Engineer: What is the target, and where is its binding site?

Analyst: It is an EfeO-type cupredoxin-like domain-containing protein from a Candidatus Rokubacteria bacterium. The site consists mostly of loops, with an aspartate on a strand. Every structure and binding effect here comes from computation rather than experiment.

Engineer: The target sequence is: MAVQPVSGAAITARAPVQVVAAAPSGESKSITLGGVTYADHGTKDVRNRSKLELEADDYYFSPTFLQGTPGQTLTLVVESEASTLHNISIPALGIDKDIPPKGKVEVDVTFPASGVLAFFCKFHGRLGMNGQLRAHDVAPRAAR

The starting nanobody, our initial baseline, is: EVQLVESGGGLVQAGGSLRLSCVASGIIFSDSIMAWYRQPPGNERDWVATIYGDRTYYADSVKGRFTVSRDNAKNTLYLQMNSLEPEDTATYYCWDQHQDIWGQGTLVTVSS

The two are predicted to dock like this:
């Protein structure tokens, strides 16, 4: 008779695999803007902030869309609870930073003079790990 | 086809050293994000170290004692483990992030 090890403290309920792709349940959904897919984890108004915590996980940023004012500076504290290596890239600002597994990185961003500026994970952008810095109240638009 | 094969595990006394190898086939090794994980007996798999290009990242529990490196010409990932402690006892796995592919593991036992 084989004795099975008992791991009582390791019984962590993993959330069941949810059928997310077919239903816009409001928790996690995709939106496509200008041919770019976003794993949409919400929009946050950051106009009265100098610092914001940004979550990076498999495969999204949360919040996904940041509403600021033209030229606003903001320190993003980008934190990952994942063991996957992620990245935050904003080529227009010269930013290309690894987000350490189970760690964090700070980046200073400047909102554009108008419109939007994309930020993305250079490893997982094709999976929807993208976001936007939005200057003023620019609402997301459907892909044209 | 992508395949990862670990080797170099064994029995070692506390305070000792061991070098693990993971030979990869079927991937473009120089562009890969490769990692070591370990699974202590009866426990979940824990992240140990990651390498991407010249950049390395370590779990707090192994910083200063373990070094991850690679030889692109041999498609081989290494984990140098120094100052080993009994709590380092685990099956060690390598992982390719892009392919989400694991090796079969190599057992390391650190005796006190």
């Amino acid at each position: 008779m084989a004795v099975q090890p008992v791991s009582g403290a390791a019984i962590t309920a993993r959330a069941p695999v949810q059928v997310v792709a077919a239903a816009p349940s409001g928790e996690s959904k995709s939106i496509t803007l200008g041919g770019v897919t976003y794993a949409d984890h919400g929009t946050k108004d950051v106009r009265n902030r100098s610092k914001l915590e940004l979550e990076a996980d498999d495969y999204y940023f949360s919040p996904t869309f940041l509403q600021g004012t033209p030229g606003q500076t903001l320190t993003l504290v980008v934190e990952s609870e994942a063991s996957t290596l992620h990245n935050i890239s904003i080529p227009a600002l010269g930013i290309d930073k690894d987000i350490p597994p189970k760690g964090k990185v700070e980046v200073d961003v400047t909102f554009p003079a108008s419109g939007v500026l994309a930020f993305f994970c250079k490893f997982h952008g094709r999976l929807g790990m993208n976001g936007q810095l939005r200057a003023h109240d620019v609402a997301p638009r459907a892909a044209r | 086809e992508v395949q990862l094969v670990e080797s170099g595990g064994g029995l070692v006394q506390a305070g000792g050293s061991l070098r693990l190898s993971c030979v990869a086939s079927g991937i473009i090794f120089s562009d890969s994000i490769m990692a070591w994980y370990r699974q202590p007996p009866g426990n979940e798999r824990d992240w140990v170290a990651t390498i991407y290009g010249d950049r390395t990242y370590y779990a707090d529990s192994v910083k200063g004692r373990f070094t991850v490196s690679r030889d692109n010409a041999k498609n081989t990932l290494y984990l140098q483990m120094n100052s080993l402690e009994p709590e380092d006892t685990a099956t060690y796995y390598c992982w390719d992030q892009h392919q989400d592919i694991w090796g079969q593991g190599t057992l390391v036992t650190v005796s006190s």

Numbering is sequential along each chain, without an antibody scheme. What happens with valine in place of the binder's Tyr57 and isoleucine in place of its Gln97?

Analyst: Tyr57, in CDR2, rests against target Leu85, Asp98, Pro100 and Pro101 and hydrogen-bonds to Asp98. Gln97, in CDR3, contacts target Thr84 and Leu85 and hydrogen-bonds to the Leu85 backbone. Computed binding goes down sharply, with no reliable pose. Neither new side chain can hydrogen-bond, but this pairing cannot apportion the loss.

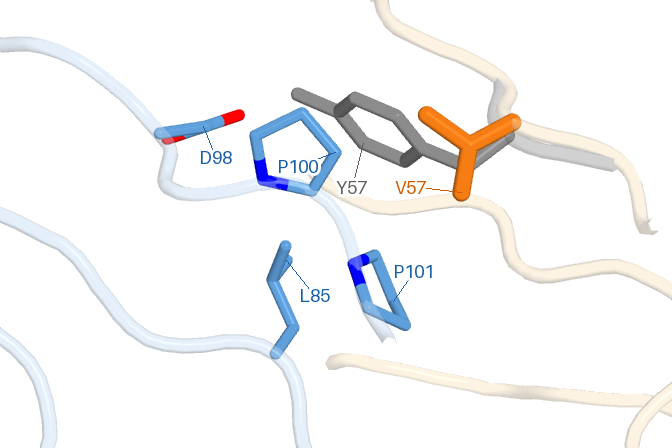
Valine in place of Tyr57 near target Leu85, Asp98, Pro100 and Pro101, with the old side chain gray, the new one orange and target residues blue. In every panel, a dashed line is a polar contact in that particular model; the description keeps to bonds found in a majority of the models.

Engineer: And methionine in place of Thr50, with leucine in place of Arg55?

Analyst: Both are in CDR2. Thr50 grazes target Leu85 and Pro101, while Arg55 lies against target Asp98 in a salt bridge. The modelled interface deteriorates severely, leaving the binder's placement uncertain. Lost charge, crowding by methionine, or both could be responsible.

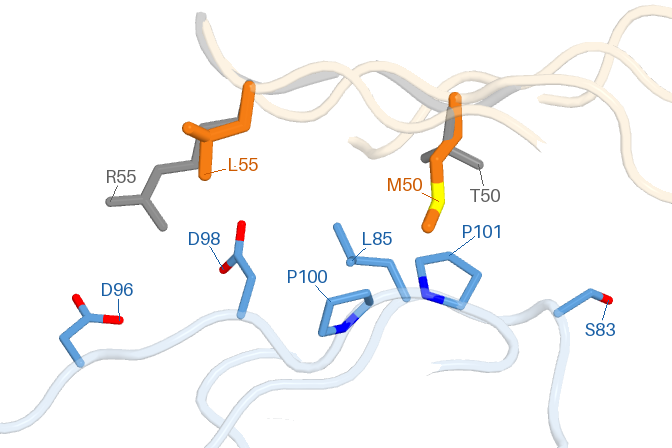
Methionine in place of Thr50 and leucine in place of Arg55, near target Leu85, Asp98 and Pro101.

Engineer: What about serine in place of Arg55, alone?

Analyst: This changes only the salt-bridge partner of target Asp98. Predicted binding is greatly reduced, and no dependable pose emerges. Serine is short and neutral, so arginine's reach and charge probably matter.

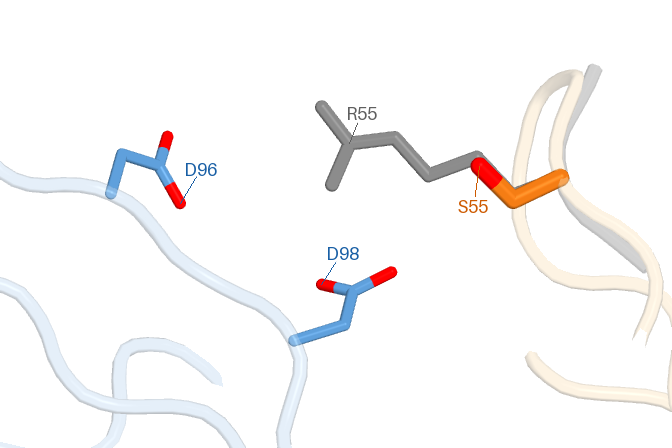
Serine in place of Arg55, near target Asp96 and Asp98.

Engineer: Lysine in place of Tyr52?

Analyst: This CDR2 ring packs against target Leu85, Lys122 and Phe123. The variant is far inferior by the score and has no trustworthy pose. Lysine likely covers the hydrophobic pair poorly, and it may repel Lys122.

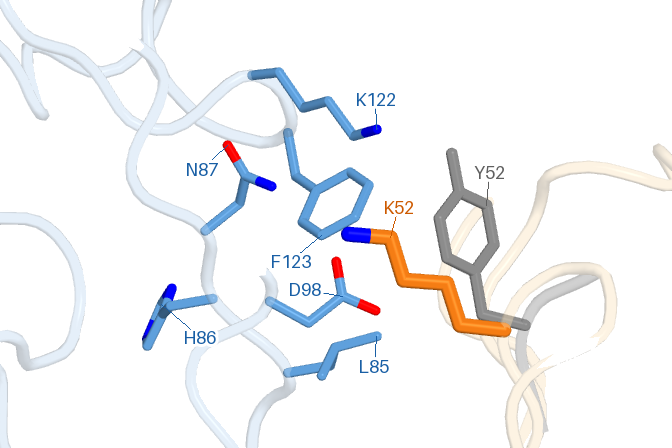
Lysine in place of Tyr52, near target Leu85, Lys122 and Phe123.

Engineer: How does valine in place of Tyr57 fare by itself?

Analyst: The tyrosine spans target Leu85, Asp98 and both prolines. This replacement alone is predicted to destabilize the complex greatly, with no clear docking arrangement. Valine presumably cannot match the ring's breadth, and it has no hydroxyl for Asp98.

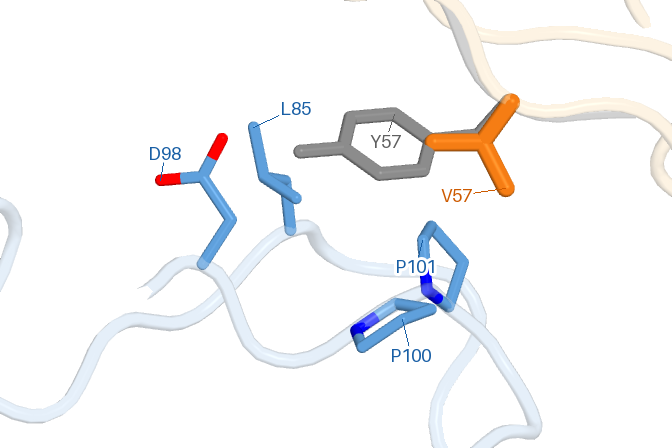
Valine in place of Tyr57, near target Leu85, Asp98, Pro100 and Pro101.

Engineer: Arginines in place of both Ser30 and Gln99?

Analyst: Neither Ser30, in CDR1, nor Gln99, in CDR3, touches the target consistently. Computed binding goes up, and this becomes the baseline. The pose shifts, yet neither arginine makes a lasting contact, so the gain is unexplained and cannot be assigned to either one.

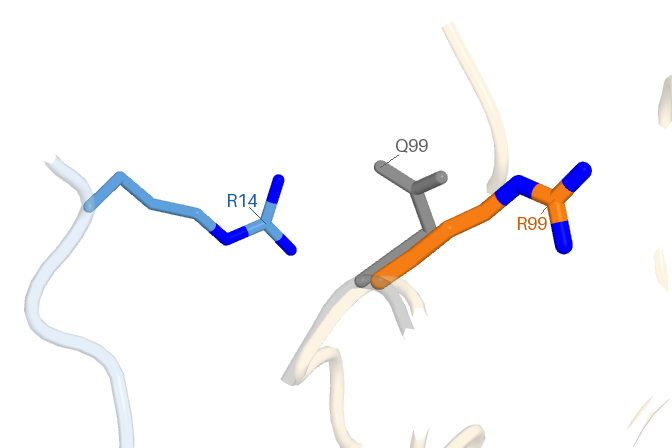
Arginine in place of Gln99, with target Arg14.

Engineer: Lysine in place of Tyr57?

Analyst: The ring still covers target Leu85 and the prolines and bonds to Asp98. Predicted binding is heavily reduced, and the pose becomes unreliable. Lysine could in principle pair with Asp98, so this result, alongside valine's, suggests that the flat aromatic surface matters.

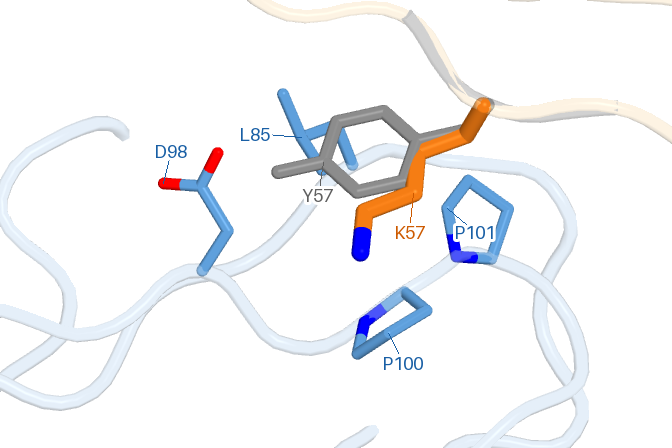
Lysine in place of Tyr57, near target Leu85, Asp98, Pro100 and Pro101.

Engineer: Serine in place of Arg55, together with phenylalanine in place of Arg99?

Analyst: Arg55 pairs with target Asp98, now close to the like-charged Lys122, while Arg99 has no persistent partner. The modelled interface deteriorates badly, without a credible pose. Serine did similar harm alone, so losing the salt bridge may suffice, and phenylalanine's effect is unknown.

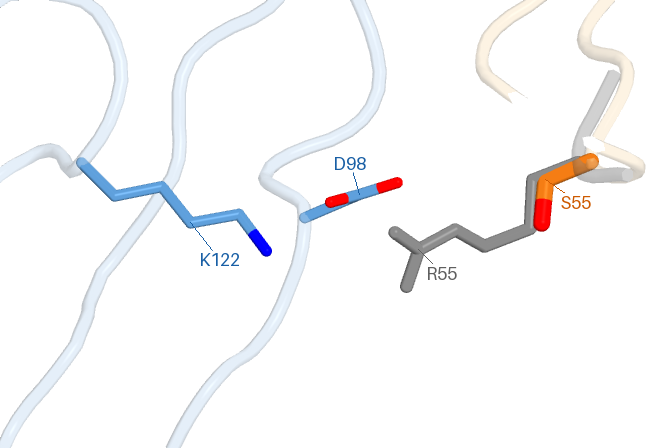
Serine in place of Arg55, near target Asp98 and Lys122.

Engineer: Threonine in place of the binder's His98?

Analyst: This CDR3 histidine has no stable target contact. The variant is superior by the score and becomes the baseline. In a shifted pose, Thr98 just brushes target Arg126, and binder Tyr52 stops packing against target Lys122. A smaller side chain may let the binder settle differently, but so faint a contact hardly explains the gain.

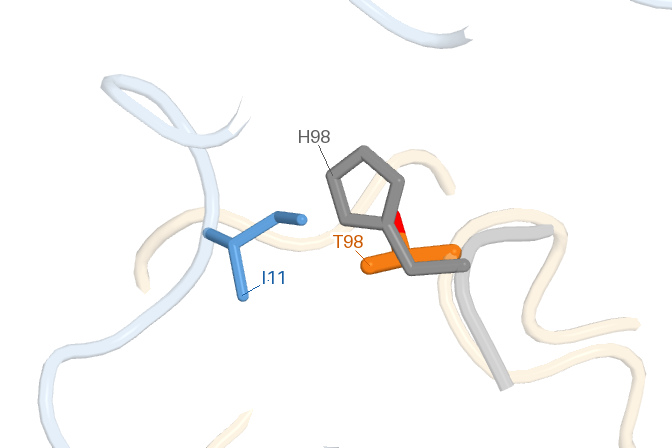
Threonine in place of His98, with target Ile11.

Engineer: Isoleucine in place of Phe29?

Analyst: Phe29, in CDR1, does not regularly meet the target. Predicted binding is essentially unchanged, so the baseline keeps phenylalanine. The pose moves, but isoleucine finds no steady partner either, which may explain the indifference.

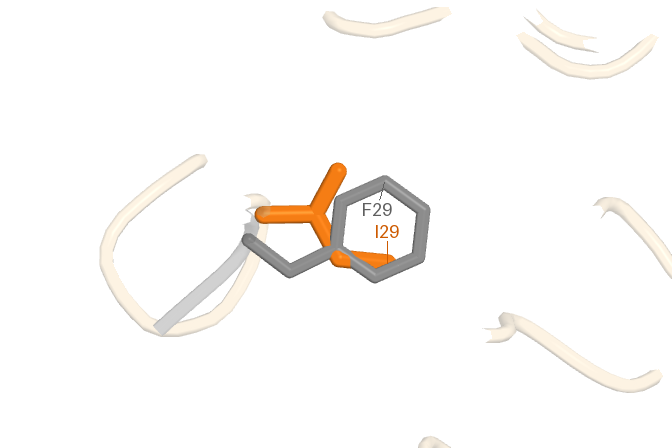
Isoleucine in place of Phe29, with no target residue close enough to draw.

Engineer: Serine in place of Ile27, plus threonine in place of Ile33?

Analyst: Of these CDR1 residues, Ile27 has no lasting contact, whereas Ile33 presses against target Leu85 and Phe123. Computed binding goes down steeply, with no convincing pose. A smaller, polar threonine probably fits that hydrophobic patch poorly, though the serine may contribute.

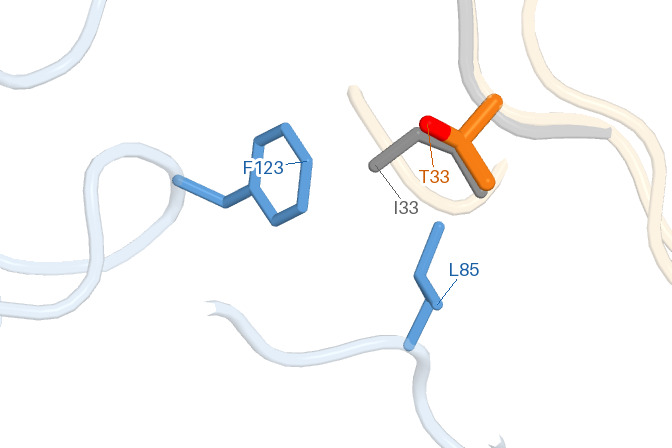
Threonine in place of Ile33, near target Leu85 and Phe123.

Engineer: Methionine in place of Ile33?

Analyst: The same packing against target Leu85 and Phe123 is involved. The replacement is predicted to destabilize the complex severely, leaving the pose unresolved. Methionine is hydrophobic too, but longer and more flexible, so isoleucine's particular shape seems important.

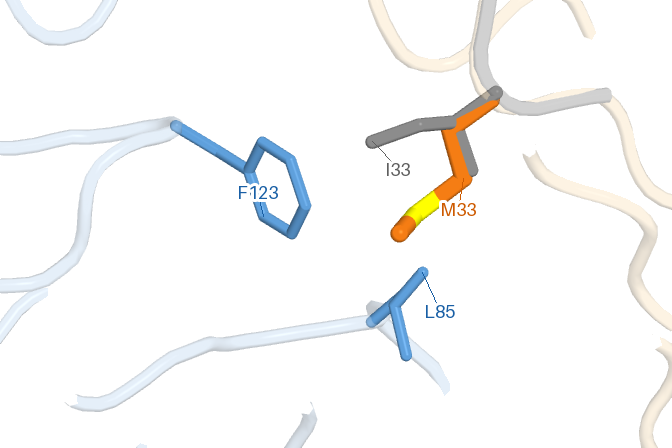
Methionine in place of Ile33, near target Leu85 and Phe123.

Engineer: Glycine in place of Asp31?

Analyst: This CDR1 aspartate lacks a consistent target partner. Computed binding stays about level, and the baseline stands. The pose shifts, with glycine also making no steady contact, so the charge here appears dispensable.

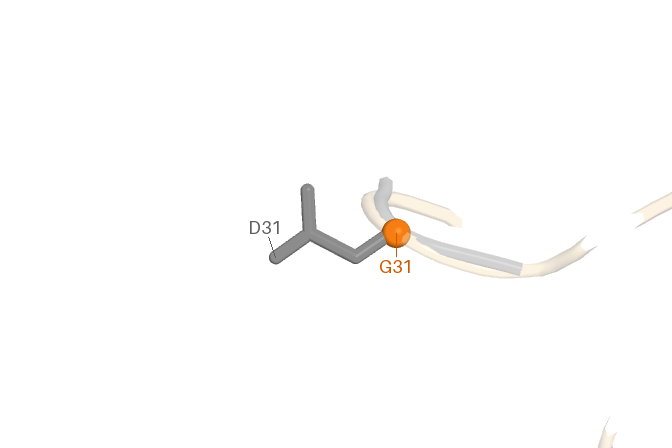
Glycine in place of Asp31, with no target residue within drawing range.

Engineer: Valine in place of Gln97?

Analyst: Gln97 lies against target Thr84 and Leu85, bonding to the latter's backbone. By the score the variant is much inferior, and its placement is uncertain. Valine, like the earlier isoleucine, is branched and nonpolar, so the missing hydrogen bond is a plausible cause.

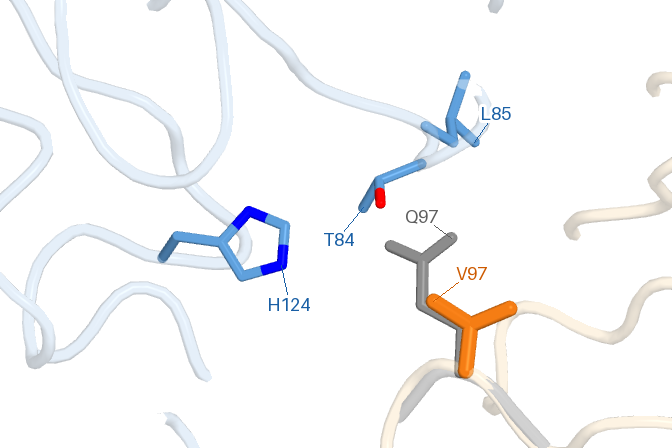
Valine in place of Gln97, near target Thr84, Leu85 and His124.

Engineer: Glutamate in place of Asp31, with methionine in place of Arg55?

Analyst: Asp31 holds no steady contact, and Arg55 forms the salt bridge to target Asp98. Predicted binding is drastically reduced, with no reliable pose. Methionine offers length without charge and is the likelier cause, although the glutamate is not tested separately.

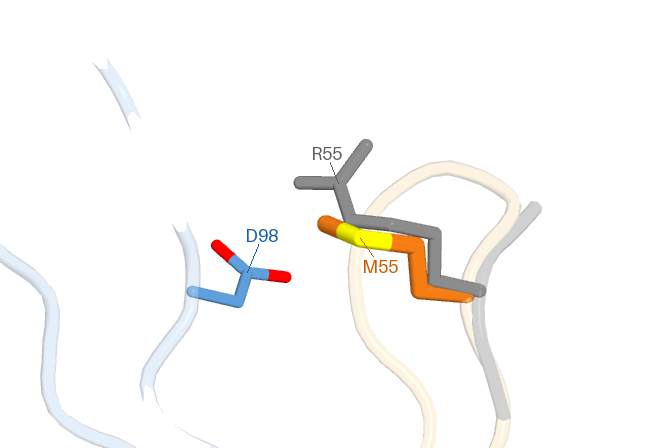
Methionine in place of Arg55, near target Asp98.

Engineer: Leucine in place of Gly53?

Analyst: Gly53, in CDR2, has no regular contact with the target. The modelled interface improves, and this is the new baseline. The pose shifts, but leucine gains no steady contact. It might restrain the loop carrying Tyr52, Arg55 and Tyr57, though the contacts do not show that.

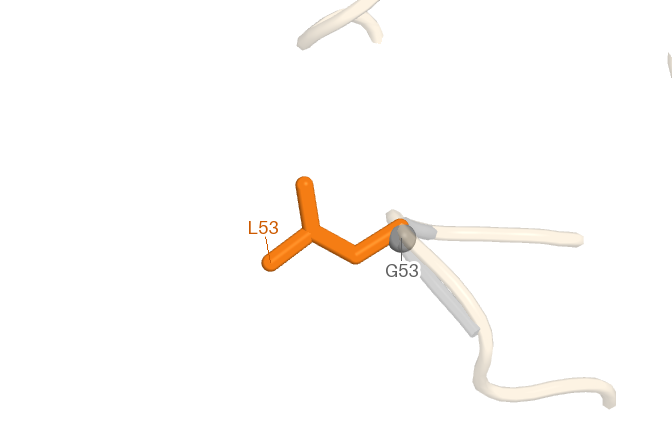
Leucine in place of Gly53, with no target residue near enough to show.

Engineer: Alanine in place of Arg55?

Analyst: Arg55 still pairs with target Asp98, near Lys122. Computed binding goes down by a wide margin, so arginine stays. In the shifted pose, alanine has no steady contact, and binder Tyr57 also loses its packing against Asp98. The salt bridge may therefore help position the neighbouring ring.

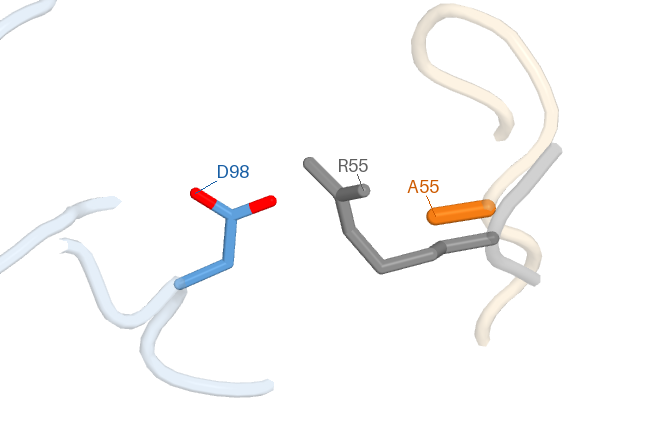
Alanine in place of Arg55, with target Asp98.

Engineer: Which design comes out best?

Analyst: The one carrying Arg30, Leu53, Thr98 and Arg99. It is far superior to the start by the score, and its interface is confidently predicted. Its sequence is: EVQLVESGGGLVQAGGSLRLSCVASGIIFRDSIMAWYRQPPGNERDWVATIYLDRTYYADSVKGRFTVSRDNAKNTLYLQMNSLEPEDTATYYCWDQTRDIWGQGTLVTVSS

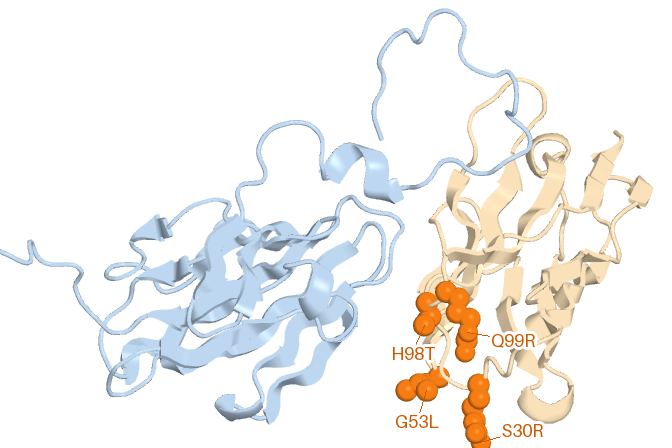
The final complex, with the target pale blue, the binder pale orange and side chains that differ from the start as orange spheres.

Engineer: What does this target want from a binder?

Analyst: The predictions favor hydrophobic cover for target Leu85 and Phe123, from a branched Ile33 and an aromatic Tyr52, with Thr50 also against Leu85. They favor a long, positive Arg55 for target Asp98, and a Tyr57 that bonds to the same aspartate while covering Leu85, Pro100 and Pro101. Gln97 supplies a polar partner for the Leu85 backbone.

The framework contributes too, although these positions are untested. Binder Tyr37 hydrogen-bonds to target Ser83, Trp47 lies against target Ser83, Pro101 and Lys102, and Trp102 meets target Pro16.

The predictions argue against neutralizing Arg55, exchanging Tyr52 or Tyr57 for nonaromatic residues, reshaping Ile33 or making Gln97 nonpolar. The computed gains all come from positions with little or no direct contact, so they favor keeping the central contacts and varying the loop residues around them.